# Mutating a nanobody against a DUF2442 domain-containing protein

The target is a DUF2442 domain-containing protein from Bacillota.

Target sequence: MKSPDIIRAKVLDDYLIHITFENGEERIFDIKPYLKYPVFKPLKDEKEFNSYKIVDGTIEWSCGADLSTDTFYIESKALKNNAIM

Starting nanobody, numbered sequentially: QVQLVESGGGSAQPGGSLRLSCAVSGSGFRLLIMGWFRQAPGKQRELVARIFTDDGETNYADSVKGRFTISRDNGWNTVYLQSNSLKPEDSAVYYCNVLPRGLSGGALHEYWGQGTQVTVSS

Predicted structure:
Amino acid sequence: MKSPDIIRAKVLDDYLIHITFENGEERIFDIKPYLKYPVFKPLKDEKEFNSYKIVDGTIEWSCGADLSTDTFYIESKALKNNAIM
Amino acid sequence: QVQLVESGGGSAQPGGSLRLSCAVSGSGFRLLIMGWFRQAPGKQRELVARIFTDDGETNYADSVKGRFTISRDNGWNTVYLQSNSLKPEDSAVYYCNVLPRGLSGGALHEYWGQGTQVTVSS
């Protein structure tokens, strides 16, 4: 059983990304911890951070930065409250 | 601390309208996302509408598209849900939901209103 594919992403302020997964879940991912790695450093430029696209169920930036769908899913915070049960 | 005050709920007949409001107060933050969810008896809470504060992009549940409109005041202190052409299926407790970010950065923490009942007679 694997993480659901990403079908939509919207970058927000403060290096946050609102992500919609194919199973209907919505989550917020924080890319800031990854900015220390060389391939991700270009994302500090706002123009580059906005250059993302959905490829093969995950997010990829024009500079070549990407993460696995599992990373986006496991390390994100769910937006729906815990009251859903 | 973020505080939410919901209003505008109540009873309507089919085809009627209600306007929900959620006033957001407090200091030391800016809002990233504002929205409305609803929960009917025996069902899970579901998204109704949301608006992103950076560019005003909106998302709607398919069940309300064309009938409901999310909006906000100029200062992003109040979010509204104009609910037209109401159906009995729209009966639920409606919750305001916001995602603030502290002005000095920091933790993300969703805030929920206490809920306001909308009842559409069958």

All structures and binding effects described here were computed, and none were measured.

## CDR1 and CDR3

I33V, in CDR1, gave a predicted loss against the starting design. I33 had only grazed the target's H18, I28 and L79, and the valine mutant could not be placed reliably. Such light contacts do little to explain the cost of one methylene group.

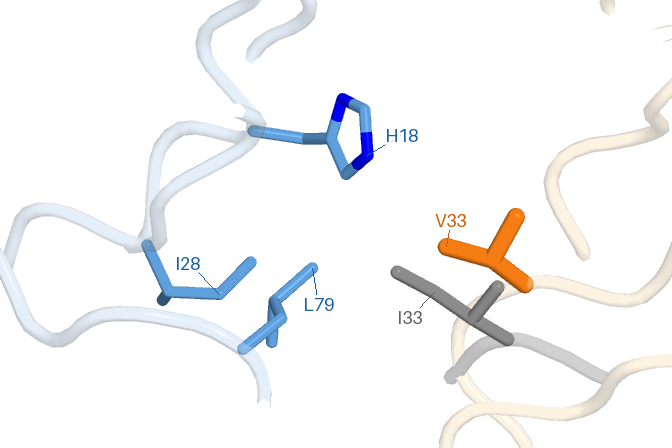
I33V near the target's H18, I28 and L79, with the old side chain gray, the new one orange and target residues blue. Here and below, any dashes link polar atoms that lie close in one sampled model; the description keeps to bonds found in a majority of the models.

E110M, in CDR3, was also expected to be a weaker binder. The glutamate had rested against L79 in a target loop. Methionine might seem a good partner for leucine, but no dependable pose emerged, suggesting that this position offered more than hydrophobic contact.

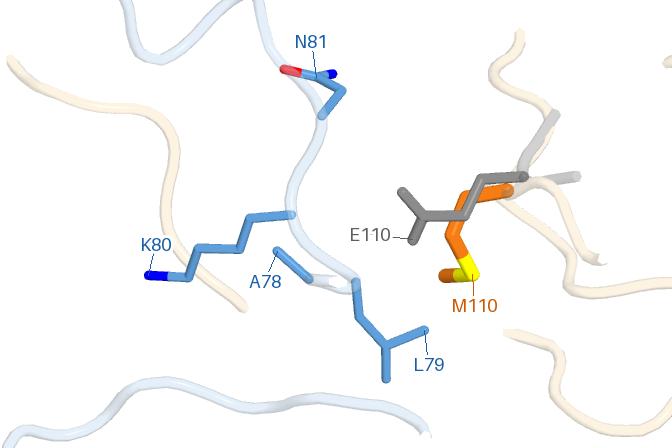
E110M laid onto the earlier pose, with the target's A78, L79, K80 and N81.

R101L, also in CDR3, raised predicted affinity. Arginine had packed against the target's D14 and formed a salt bridge with it; leucine kept only the packing. An exposed salt bridge may barely repay the cost of desolvating and ordering a flexible side chain. This mutant became the running best.

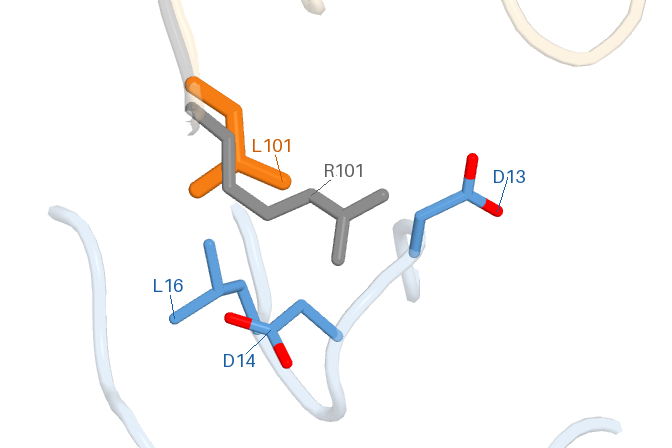
R101L beside the target's D13, D14 and L16.

L32R/E110R brought a predicted loss. In CDR1, L32 had lightly brushed the target's D13 and L16, while E110 lay against its L79. The mutant's placement was uncertain, and either new positive charge could have been responsible.

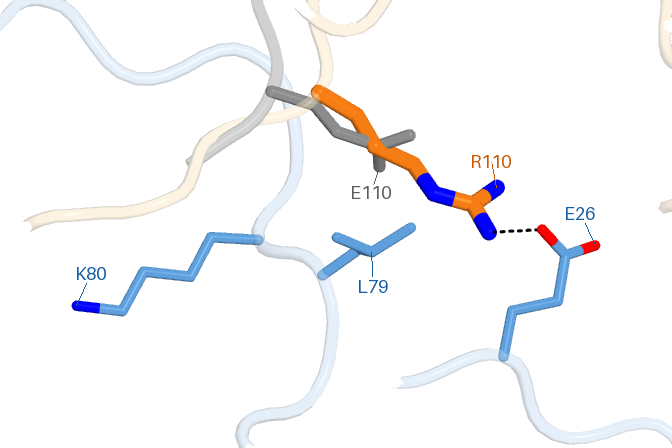
E110R with the target's E26, L79 and K80.

## Contacts along the target's strands

With F52Q, in CDR2, predicted affinity was far lower. The phenyl ring had covered the target's K10, L12 and H18, and the mutant lacked a convincing pose. A flexible, polar glutamine probably could not replace that broad, flat surface.

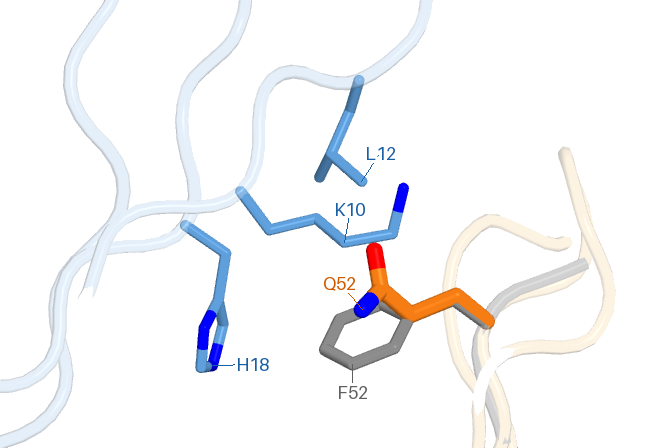
F52Q laid onto the earlier pose, with the target's K10, L12 and H18.

L99D/E110I caused a large predicted loss. In CDR3, L99 had contacted the target's I28 and L79, and E110 had also touched L79. No reliable complex was obtained. Placing a carboxylate against hydrophobic side chains is usually costly, though the pair also removed the acid at 110.

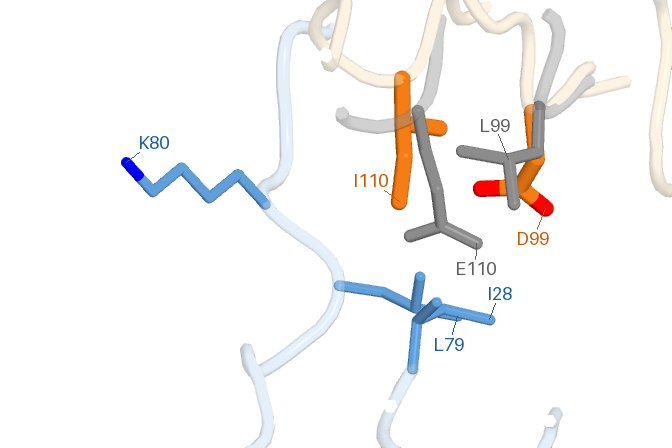
L99D/E110I laid onto the earlier pose, with the target's I28, L79 and K80.

I33Q/D54L was expected to be a much weaker binder. In the running best, I33 leaned on the target's H18, and D54 in CDR2 formed a salt bridge with its K10. Both side chains changed character at once, and without a trustworthy pose their effects could not be separated.

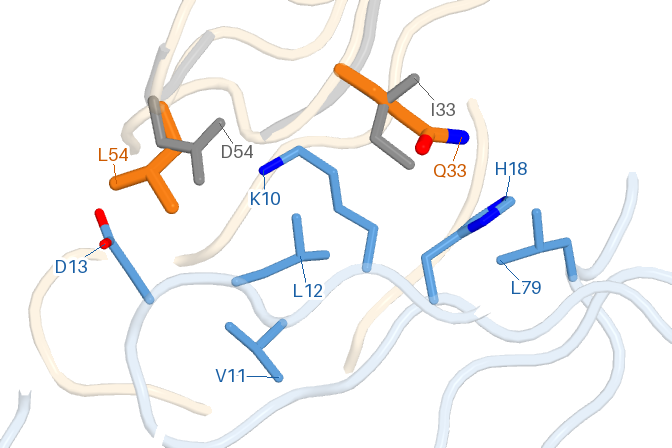
I33Q/D54L laid onto the earlier pose, with the target's K10, V11, L12, D13, H18 and L79.

R30L, in CDR1, sharply lowered predicted affinity. Leucine could not reproduce the arginine's salt bridge with the target's D13, and the binding position became uncertain. The same exchange had helped at 101, so salt bridges to neighboring aspartates apparently differed greatly in value.

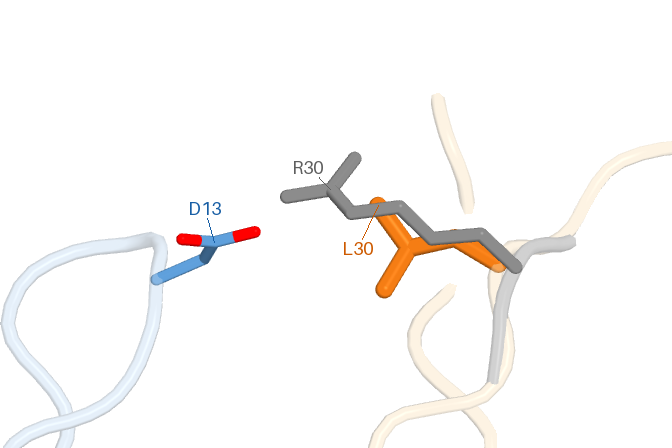
R30L laid onto the earlier pose, with the target's D13.

F52L produced another large predicted loss. Leucine preserved the hydrophobic character of the ring that had spanned the target's K10, L12 and H18, yet gave no credible pose. Together with F52Q, this suggested that aromatic shape mattered here.

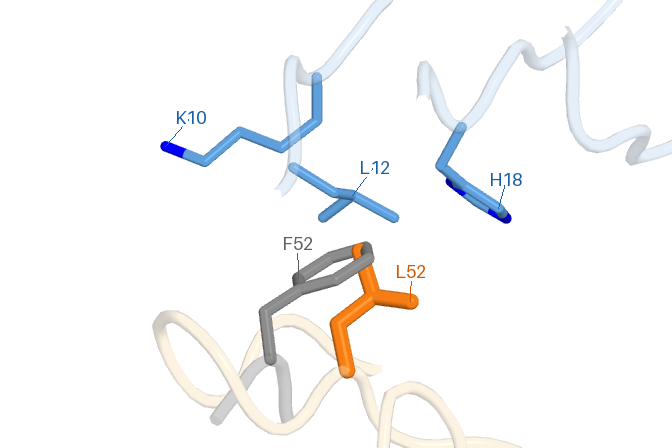
F52L with the target's K10, L12 and H18.

## Around the target's D13 and D14

L101V left predicted affinity about unchanged. The shorter valine scarcely reached the target's D14. Elsewhere, I33 lost contact with the target's H18, D54 lost its salt bridge to K10, and framework residue W112 moved its packing from the target's N81 to K80. Close packing at 101 therefore seemed dispensable. The running best kept leucine.

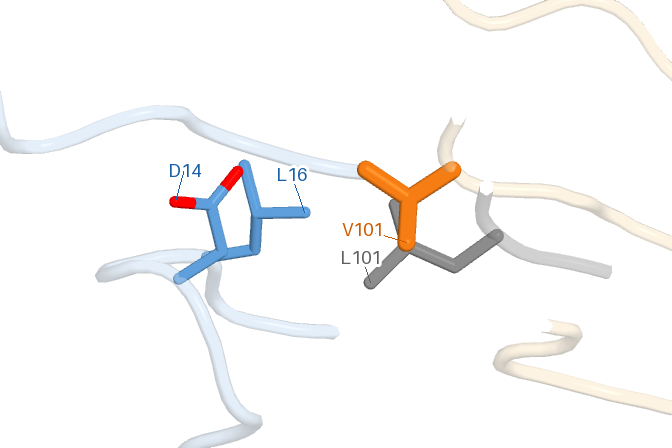
L101V beside the target's D14 and L16.

D54R delivered a large predicted gain. Aspartate had paired with the target's K10. Arginine instead lay along its V11, L12 and D13, formed salt bridges with D13 and the helix residue E46, and hydrogen-bonded to N50. The binder's L32 and I33 also gained packing against the target's L12.

Arginine's long stem and multiple hydrogen-bond donors probably let it link the strand to the helix, while the binder's D55 and E57 remained available to K10. R101L/D54R became the running best.

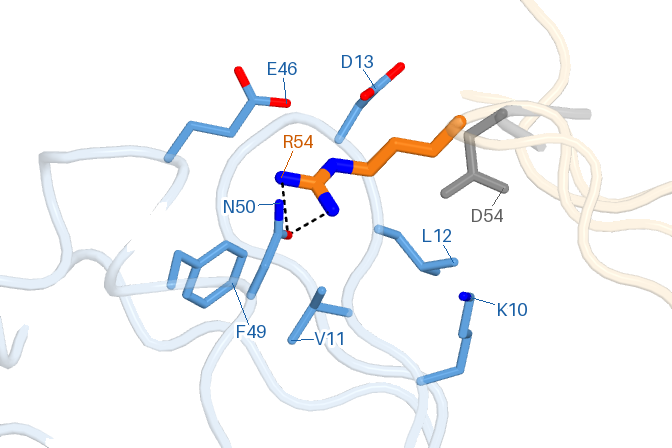
D54R with the target's K10, V11, L12, D13, E46, F49 and N50.

## CDR2 and its neighbors

Predicted affinity fell with R54S/T58K. Serine only skimmed the target's K10, V11 and D13, giving up the arginine's salt bridges and hydrogen bond, and I33 came away from the target's L12. Neither threonine nor lysine at 58 made a lasting target contact. That pointed toward position 54, although the mutations were not tested separately.

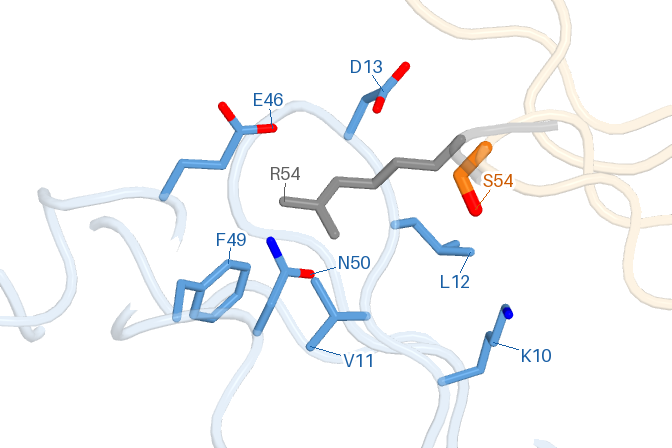
R54S with the target's K10, V11, L12, D13, E46, F49 and N50.

R30N/F52I was expected to be a weaker binder than the running best. Asparagine made no persistent contact in place of the salt bridge to the target's D13. Isoleucine still touched the target's K10 and L12 but missed H18. Both changes resembled earlier unfavorable ones, and their shares of the loss remained unknown.

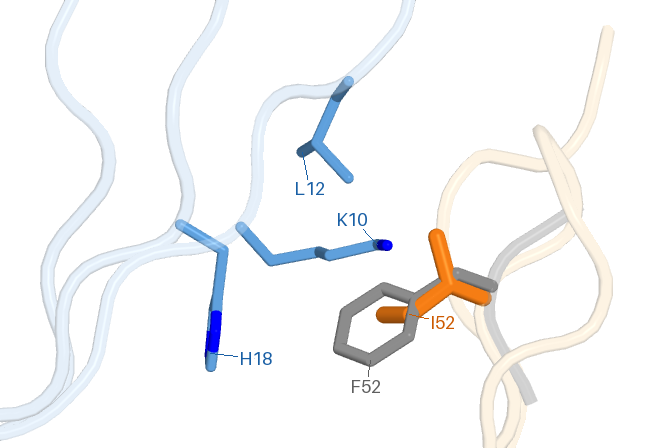
F52I with the target's K10, L12 and H18.

For R54H/D55W, the predicted loss was large. Histidine retained packing along the target's V11, L12 and D13 and hydrogen-bonded to D13, but formed neither of the arginine's salt bridges. Tryptophan traded the D55 salt bridge with the target's K10 for packing against E46 and N50. The added bulk apparently could not compensate for the missing charge pairs.

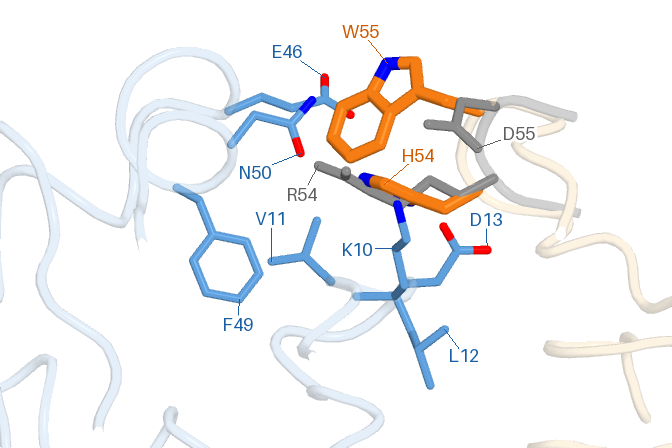
R54H/D55W with the target's K10, V11, L12, D13, E46, F49 and N50.

## The target's L79–N81 loop and H18

L99Y lowered predicted affinity. Leucine had packed against the target's I28, whereas tyrosine met L79 and hydrogen-bonded to the K80 backbone in a shifted pose. The binder's L32, I33 and F37 picked up contacts with the target's L16, L79 and K80, respectively. However, I33 left L12 and H18, and L101 left D14. The larger ring may have been accommodated only at the expense of a better overall fit.

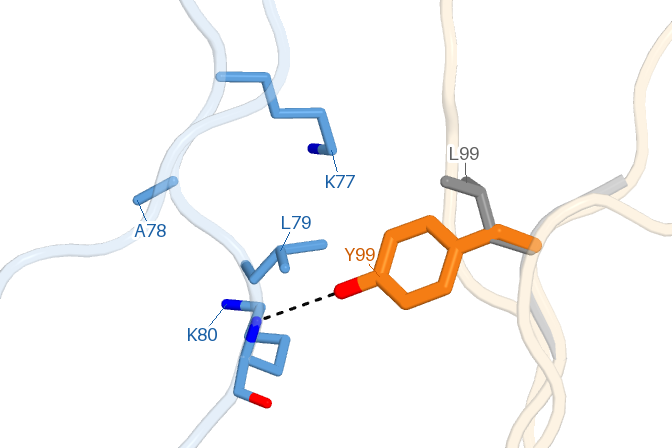
L99Y with the target's K77, A78, L79 and K80, the old binder laid onto the new pose.

F52Y/E110D yielded a predicted gain. Tyrosine preserved the ring's packing on the target's K10, L12 and H18 and added a hydrogen bond to H18, against which the binder's R50 now also packed. Where glutamate had touched only the target's L79, aspartate contacted L79 and K80 and hydrogen-bonded to the backbone of K80 and N81.

Each mutation kept the original chemistry while adding hydrogen bonding, and neither could be credited alone. Both were carried forward.

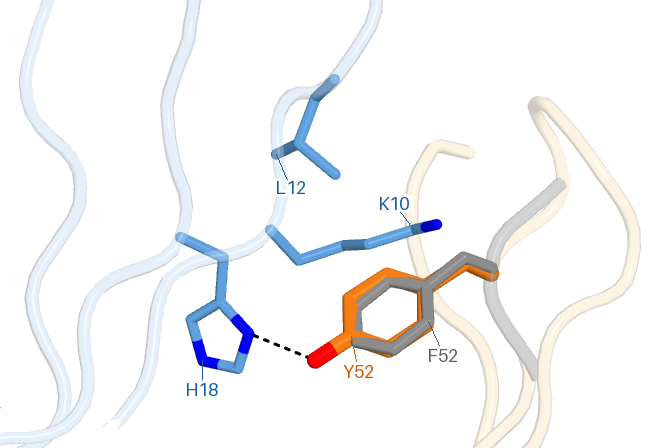
F52Y with the target's K10, L12 and H18.

## The complete interface

The best design overall was F52Y/D54R/R101L/E110D. Its predicted affinity was far higher than that of the starting nanobody, and its interface was modelled with confidence.

Final sequence: QVQLVESGGGSAQPGGSLRLSCAVSGSGFRLLIMGWFRQAPGKQRELVARIYTRDGETNYADSVKGRFTISRDNGWNTVYLQSNSLKPEDSAVYYCNVLPLGLSGGALHDYWGQGTQVTVSS

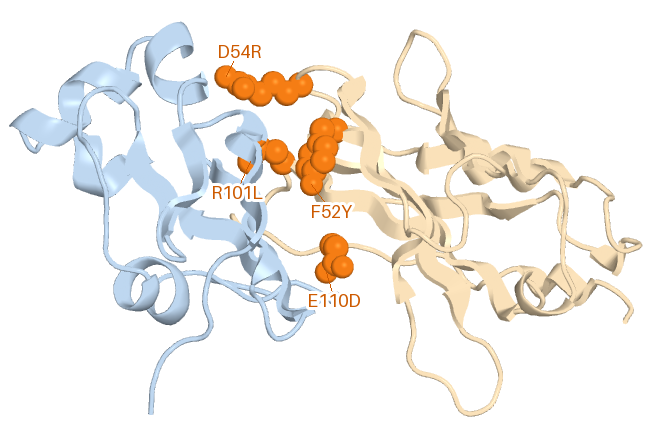
The whole final complex, with the target pale blue, the binder pale orange and side chains that differ from the start as orange spheres.

The predictions favored a binder anchored on the target's K10–D13 strand. That meant an aromatic ring at 52 over the target's K10, L12 and H18, arginine at 30 paired with D13, and arginine at 54 reaching D13, E46 and N50. Acids at 55 and 57 complemented the target's K10, and arginine at 50 paired with its E26, though 50 and 57 were never varied.

Around this core, the predictions favored isoleucine at 33 against the target's L12 and H18, leucine at 99 against its I28, and leucine or valine at 101 in place of arginine. An acid suited 110, where aspartate could engage the backbone of the target's K80 and N81.

They argued against removing the ring at 52, replacing arginine at 30 or 54, shortening 33, enlarging 99, or making 110 hydrophobic or basic, with the caveat that some of these changes were tested only in pairs.